Fitting a nanobody to a bacterial nucleotidyltransferase

This bacterial nucleotidyltransferase presents a helical surface where leucines and alanines lie among charged residues. The chemical problem is to cover the nonpolar parts without stranding a charge away from water or a partner.

Target sequence: MNRRDVLSEIRNLKLPAGEYIVVGGAALAARGIRDTDDIDIVVTQSLFAELERAGWALKIRPNGKPGLHRGRVEAYLDVNCGDFERSTPWLLAHAELVDEIPVIDLETLARFKAGYGREKDVQDLRLIAKHLLMKDAAGEGAA

Starting nanobody: QVQLQESGGGLVQPGGSLRLSCAASGTTLSGKFLGWYRQAPGKERELVASILGKDGTNYAESVEGRFTISRDNVKNTLYLQMNSLKPEDTAMYYCRDLFSRSWGQGTQVTVSS

Computed backbone of the complex, before any changes:
Amino acid sequence: MNRRDVLSEIRNLKLPAGEYIVVGGAALAARGIRDTDDIDIVVTQSLFAELERAGWALKIRPNGKPGLHRGRVEAYLDVNCGDFERSTPWLLAHAELVDEIPVIDLETLARFKAGYGREKDVQDLRLIAKHLLMKDAAGEGAA
Amino acid sequence: QVQLQESGGGLVQPGGSLRLSCAASGTTLSGKFLGWYRQAPGKERELVASILGKDGTNYAESVEGRFTISRDNVKNTLYLQMNSLKPEDTAMYYCRDLFSRSWGQGTQVTVSS
């Protein structure tokens, strides 16, 4: 799933504003940094309950925390699985809009990935750094 | 209030070496995403080297193999070792957190025969 696929899939879910934020590889795809196989979102407790009532399948994650899934979309109450943590209210308040879709900012995403520390996360950190190099070259000359 | 102060610039001949330092106050550099940037007269500012938390480094193509970014967590200092310097490396050099919007005063590097 590229940027267009990710944004279109999320838009078609018609999720309530202020109740979710796109995280993980889908946040990278939404910014054109890399493609993703799935869409991870963090949701409020209220939206989590609503999605479960709407028939999203409950799965227990390896860390014992609940998740919901439907198709390629996975919903979590938080993504605090490593050495870096942020509350879900904090994430929602600091979401960046990408074509009106709330997406985790790259710094917070990078901090989560550094805290997870898996090989895939290290590769994503390198992609983020390359993206920032290219963005700085394109955007910061006006100072 | 985080402050990063650059030092170690100067005049050097082509082929020479310099080591730039970036001393931090008000925060620790451990685990942060840090970069060295440069701006030559009449050109846009560019990121030339970055350090990605614990282990990841990345370099602009123009400096790869010649420059080395490193961090000393005990001294709370970021370094840029610059070897095989060329006239085109002449610029004001800045250190910064990759996600920060603020700049220090920088340190001038001039490579001239």
């Amino acid at each position: 799933m590229n940027r267009r696929d990710v944004l279109s899939e999320i838009r078609n879910l018609k999720l309530p504003a202020g109740e979710y934020i796109v995280v993980g590889g889908a946040a990278l795809a939404a910014r054109g940094i890399r493609d993703t196989d799935d869409i991870d979102i963090v949701v409020t407790q209220s939206l989590f309950a609503e999605l479960e009532r709407a028939g999203w399948a409950l799965k227990i994650r390896p860390n014992g925390k609940p998740g919901l899934h439907r198709g390629r979309v996975e919903a979590y109450l938080d993504v605090n699985c490593g050495d870096f943590e942020r509350s879900t209210p904090w994430l929602l308040a600091h979401a960046e809009l990408v074509d009106e879709i709330p997406v985790i900012d790259l710094e917070t995403l990078a901090r989560f990935k550094a805290g997870y520390g898996r090989e895939k996360d290290v590769q994503d950190l390198r992609l983020i750094a390359k993206h920032l190099l290219m963005k700085d070259a394109a955007g910061e000359g006006a100072a | 209030q985080v402050q990063l102060q650059e030092s170690g610039g100067g005049l050097v001949q082509p082929g020479g070496s310099l080591r730039l330092s970036c001393a931090a106050s008000g925060t620790t550099l451990s685990g942060k995403f840090l970069g060295w940037y440069r701006q030559a007269p009449g050109k846009e500012r560019e990121l030339v080297a970055s350090i990605l938390g614990k282990d990841g480094t990345n370099y602009a193509e123009s400096v790869e193999g010649r420059f080395t970014i490193s961090r000393d967590n005990v001294k709370n200092t970021l370094y840029l070792q610059m070897n095989s310097l060329k006239p085109e490396d002449t610029a004001m050099y800045y250190c910064r957190d990759l996600f920060s919007r603020s700049w220090g005063q920088g340190t001038q590097v001039t490579v001239s025969s």

All structures and outcomes here come from computation, not measurement. Numbering is sequential along each chain, with no antibody scheme. Every swap is in the binder, and each mutant is made from and compared with the current lead, initially the starting nanobody.

In what direction, if any, would N to D at position 58 and R to K at position 96 move binding? N58 in CDR2 grazes target R126, and R96 in CDR3 grazes target D136.

Result: Sharply upward, by prediction. D58 packs against R126 and forms a salt bridge with it, while K96 bridges to D136. Complementary charges plausibly explain the gain, though neither swap is tested alone. Both carry forward in the new lead.

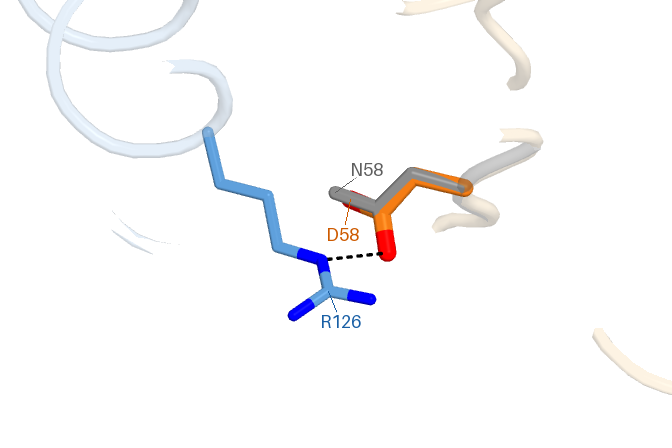
N to D at position 58 beside target R126, with the old binder overlaid on the new pose; close-ups show old side chains gray, new ones orange and target residues blue. In every panel, a dashed line is a polar contact in that particular model; only those that persist from model to model count as bonds in the text.

Can D to R at position 55 and K to R at position 96 be regarded as beneficial? D55 in CDR2 has no steady target contact; K96 pairs with target D136.

Result: No, they are predicted to be detrimental. R55 hydrogen-bonds to the target backbone at A114 and G115 and packs against A114, G117, V122 and L125. R96 keeps the salt bridge. These contacts do not explain the decline.

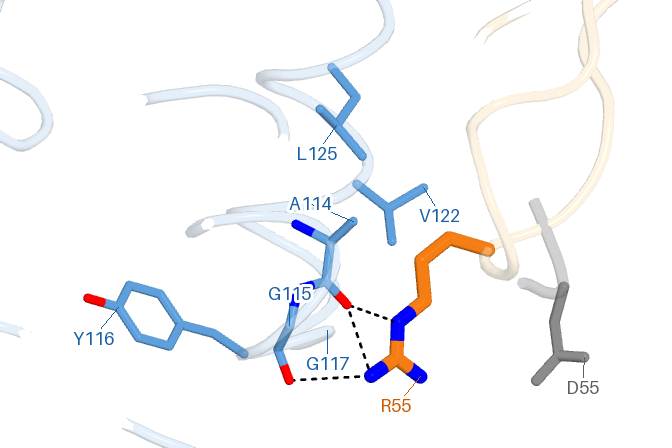
D to R at position 55, with target A114, G115, G117, V122 and L125.

Evaluate F to M at position 99 and R to A at position 101: better binder, worse or equivalent? In CDR3, F99 rests against target L106, E107, A110, I128 and L132, while R101 brushes D136.

Result: A much worse binder, as modelled. No reliable pose emerges. Flexible methionine may fill this largely nonpolar patch less well than a flat ring, but the arginine's removal could also matter.

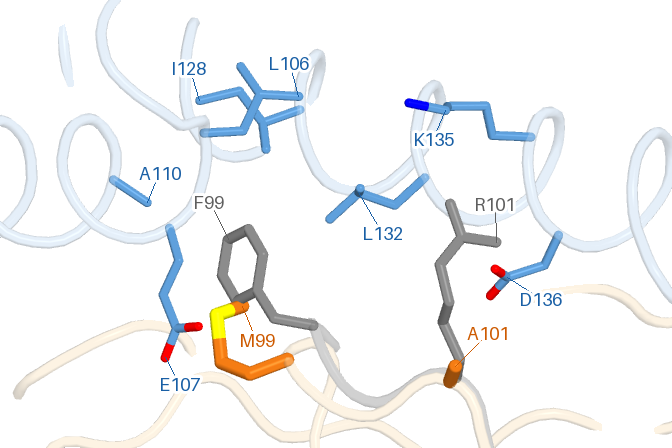
F to M at position 99 and R to A at position 101, overlaid on the lead's pose near target L106, I128, L132 and D136.

What do L to I at position 52 and D to K at position 58 do to affinity? L52 in CDR2 lies against target L125 and R126; D58 pairs with R126.

Result: They lower predicted affinity greatly. The binder's placement becomes uncertain. Lysine would put a positive charge beside R126, a likely penalty, and isoleucine's different branching may add to it.

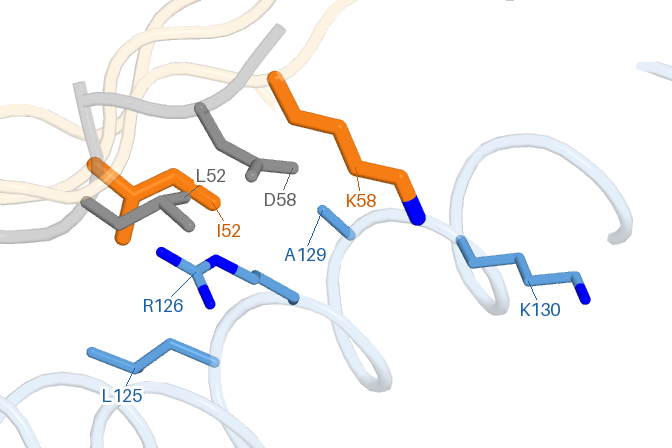
L to I at position 52 and D to K at position 58, with target L125 and R126.

Which way would F to L at position 99 and R to N at position 101 move binding? F99 covers the target patch around I128, and R101 just reaches target D136.

Result: Steeply downward, by prediction, with no dependable pose. Leucine is hydrophobic but smaller than phenylalanine, so it may leave the patch underfilled. Again, position 101 could share the blame.

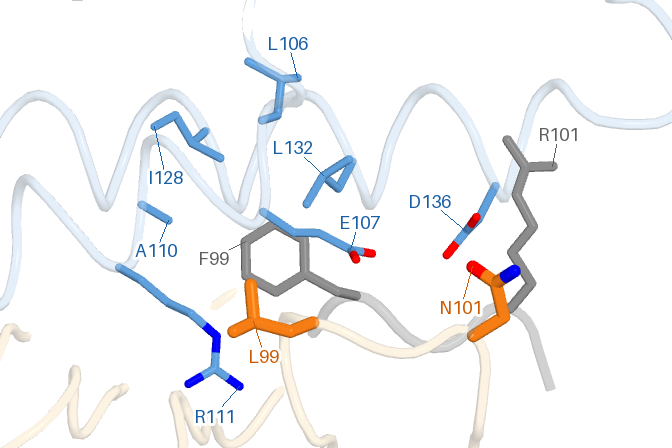
F to L at position 99 and R to N at position 101, with target L106, I128, L132 and D136.

Are D to N at position 58 and R to N at position 101 beneficial? D58 bridges to target R126; R101 skims target D136.

Result: No, they are predicted to be highly detrimental. N58 packs against and hydrogen-bonds to R126, but cannot form a salt bridge. N101 makes no steady contact, and binder F33 loses target L125. Neutralizing two charges that face opposite ones probably costs attraction.

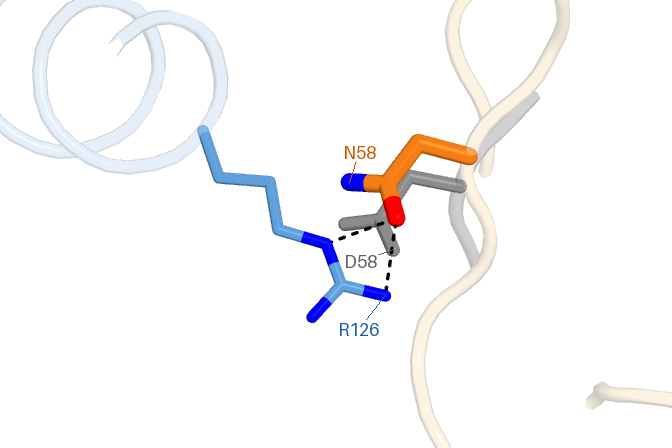
D to N at position 58, with target R126.

Evaluate K to H at position 54 and F to L at position 99: better, worse or equivalent? K54 in CDR2 forms a salt bridge with target D83; F99 sits against target L106, I128 and their neighbors.

Result: A much worse predicted binder, lacking a trustworthy pose. Mostly neutral histidine is a poor substitute in a salt bridge. Leucine also accompanies a decline with R101 intact, strengthening the suspicion that position 99 needs its ring.

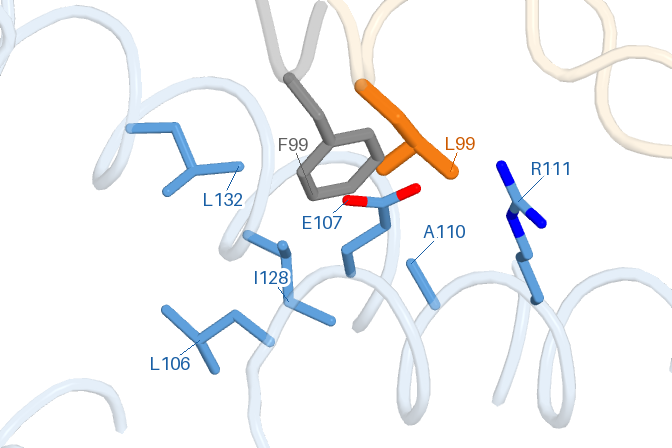
F to L at position 99, with target L106, A110, I128 and L132.

What do F to K at position 33 and F to W at position 99 do to affinity? F33 in CDR1 covers target A110, R111, A114 and L125; F99 covers the adjoining patch.

Result: Computed affinity falls steeply, and the pose is unresolved. Lysine would bring charge onto nonpolar surface near R111. Tryptophan might crowd position 99, but this pair cannot establish that.

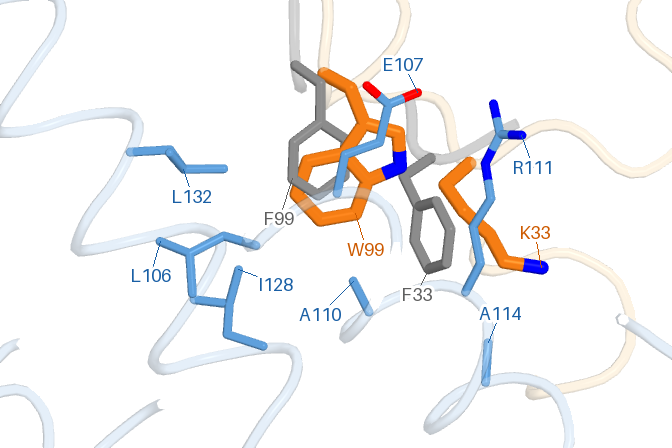
F to K at position 33 and F to W at position 99, with target A110, R111, A114 and I128.

In what direction would D to W at position 58 and L to E at position 98 move binding? D58 pairs with target R126, and L98 in CDR3 rests on target A129.

Result: Downward, by prediction. The pose shifts: W58 packs against target V122 and R126, while E98 only grazes A129 and L132. Binder F33 trades target A110 and R111 for A129, and binder L52 gains A110 and A114. The new packing apparently cannot repay a lost salt bridge and a charge beside nonpolar residues.

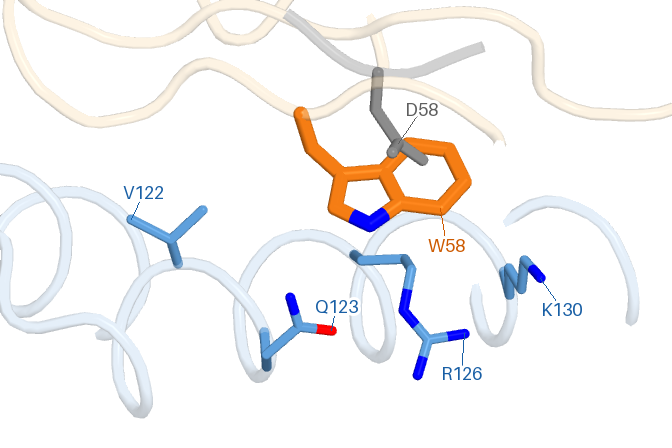
D to W at position 58, with target V122 and R126.

Can K to R at position 96 and L to V at position 98 be considered beneficial? K96 bridges to target D136; L98 contacts target A129.

Result: No, the modelled effect is detrimental. Both contacts persist, and binder K32 even leaves the like-charged target R111. Shorter valine may pack less fully, but the contacts offer no clear explanation.

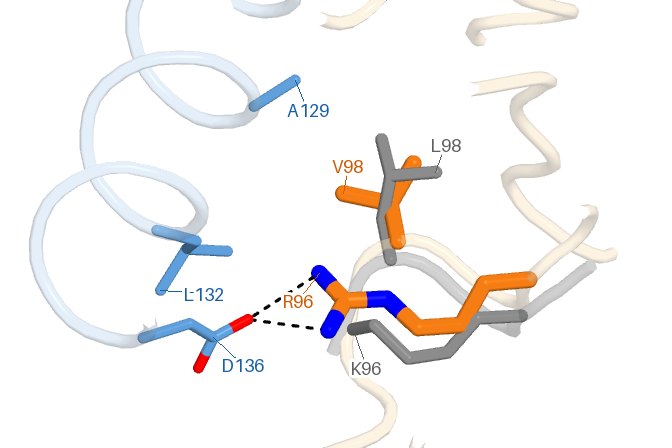
K to R at position 96 and L to V at position 98, with target A129, L132 and D136.

Evaluate L to E at position 98 and F to L at position 99: better, worse or equivalent? Together, L98 and F99 span the target from L106 to A129 and L132.

Result: A far worse binder by prediction, with no credible placement. Charging one hydrophobic residue and shrinking its neighbor probably undermines CDR3 packing.

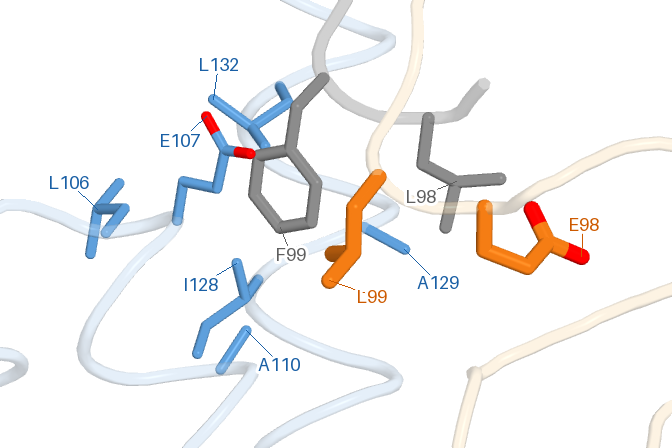
L to E at position 98 and F to L at position 99, with target L106, I128, A129 and L132.

What do L to P at position 52, D to S at position 58 and F to L at position 99 do to affinity? L52 touches target L125 and R126, D58 pairs with R126, and F99 covers the I128 patch.

Result: They sharply lower expected affinity, leaving the pose in doubt. Proline may distort CDR2, serine gives up the charge, and leucine removes the ring; their shares cannot be separated.

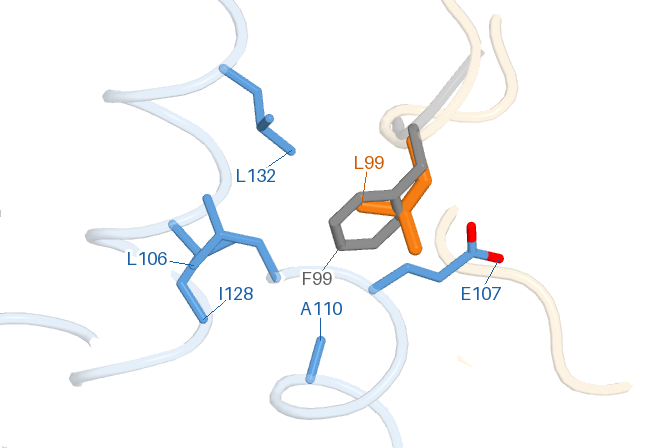
F to L at position 99, overlaid on the lead's pose near target L106, I128 and L132.

Where would F to D at position 33 and L to R at position 98 send binding? F33 lies across target A110, R111, A114 and L125; L98 meets target A129.

Result: Far downward, as computed. The binder adopts a different pose, with D33 against A129 and R98 against L132. Since both charge signs at position 33 accompany large declines, this surface probably prefers a nonpolar partner.

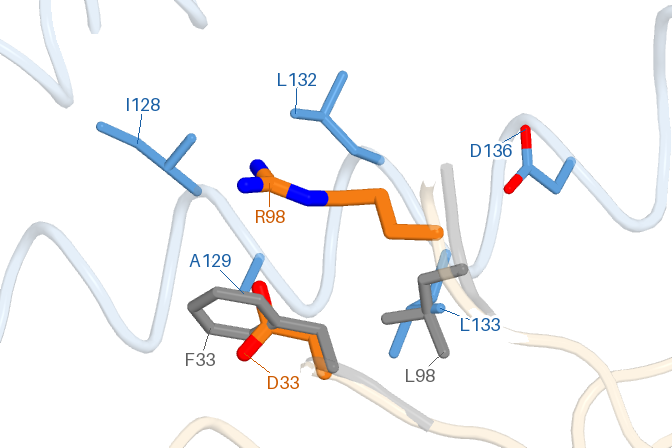
F to D at position 33 and L to R at position 98 near target A129 and L132, with the old binder overlaid on the new pose.

Are L to K at position 52, D to N at position 58 and R to S at position 101 beneficial? L52 and D58 both contact target R126, L52 also touches L125, and R101 brushes D136.

Result: No, they are predicted to be very detrimental, and no convincing pose remains. Losing the negative charge near R126 while adding a positive one is a plausible cause.

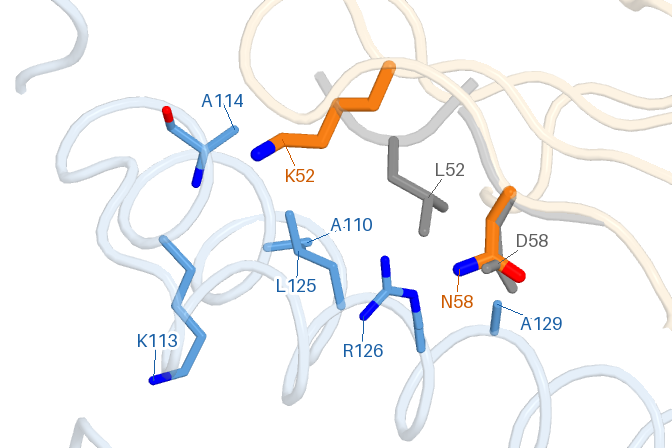
L to K at position 52 and D to N at position 58, overlaid on the lead's pose near target L125 and R126.

Evaluate D to A at position 58 and L to V at position 98: better, worse or equivalent? D58 bridges to target R126; L98 leans on target A129.

Result: A worse predicted binder. A58 has no steady contact, and V98 merely skims target L132. Both side chains are probably too short, and alanine also lacks the charge.

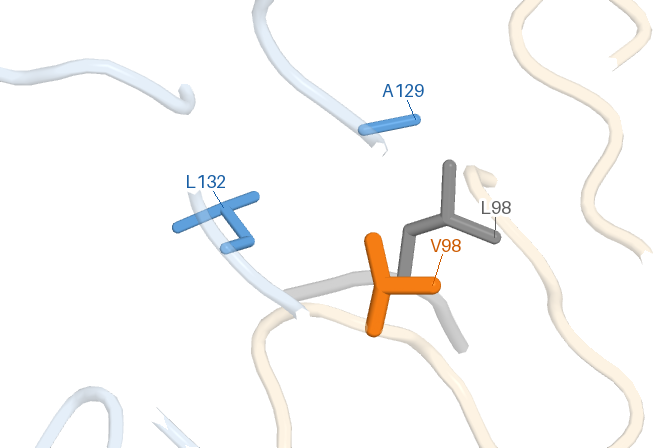
L to V at position 98, with target A129 and L132.

What do F to W at position 33, G to F at position 56 and K to R at position 96 do to affinity? F33 covers target A110, R111, A114 and L125, G56 in CDR2 has no steady contact, and K96 pairs with target D136.

Result: They raise predicted affinity. W33 packs against target A110, L125, I128 and A129, F56 reaches V122 and L125, and R96 keeps the salt bridge. Binder L52 moves from L125 to A110, R111 and A114, while binder F99 releases A110. Broader aromatic coverage is a likely reason, though no swap is isolated. All three carry forward.

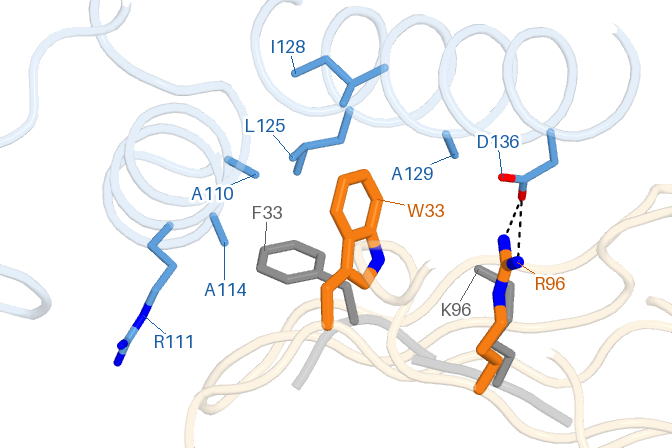
F to W at position 33 and K to R at position 96, with target A110, L125, I128, A129 and D136.

This mutant is the best overall, predicted to bind far better than the start, with a confidently modelled interface. It retains D58, adds W33 and F56, and returns to the original R96.

Final sequence: QVQLQESGGGLVQPGGSLRLSCAASGTTLSGKWLGWYRQAPGKERELVASILGKDFTDYAESVEGRFTISRDNVKNTLYLQMNSLKPEDTAMYYCRDLFSRSWGQGTQVTVSS

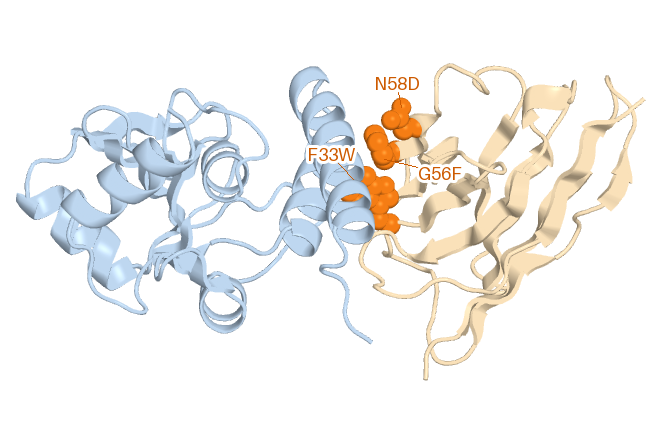
The final complex, with the target pale blue, the binder pale orange and side chains differing from the start as orange spheres.

For this target, the predictions favor broad hydrophobic coverage flanked by matched charges. On the binder, that means aromatics at positions 33 and 56 over target L125 and its neighbors, phenylalanine at 99 against L106 and L132, and leucines at 52 and 98 against A114 and A129, respectively. Framework Y37 and W103 cover target L133. Aspartate at 58 suits target R126, and lysine or arginine at 96 can pair with D136. Because the swaps come in groups, individual preferences remain inferences, but the predictions argue against charges at 33, 52 or 98, smaller side chains at 98 or 99, and removing the charge at 58 or 101.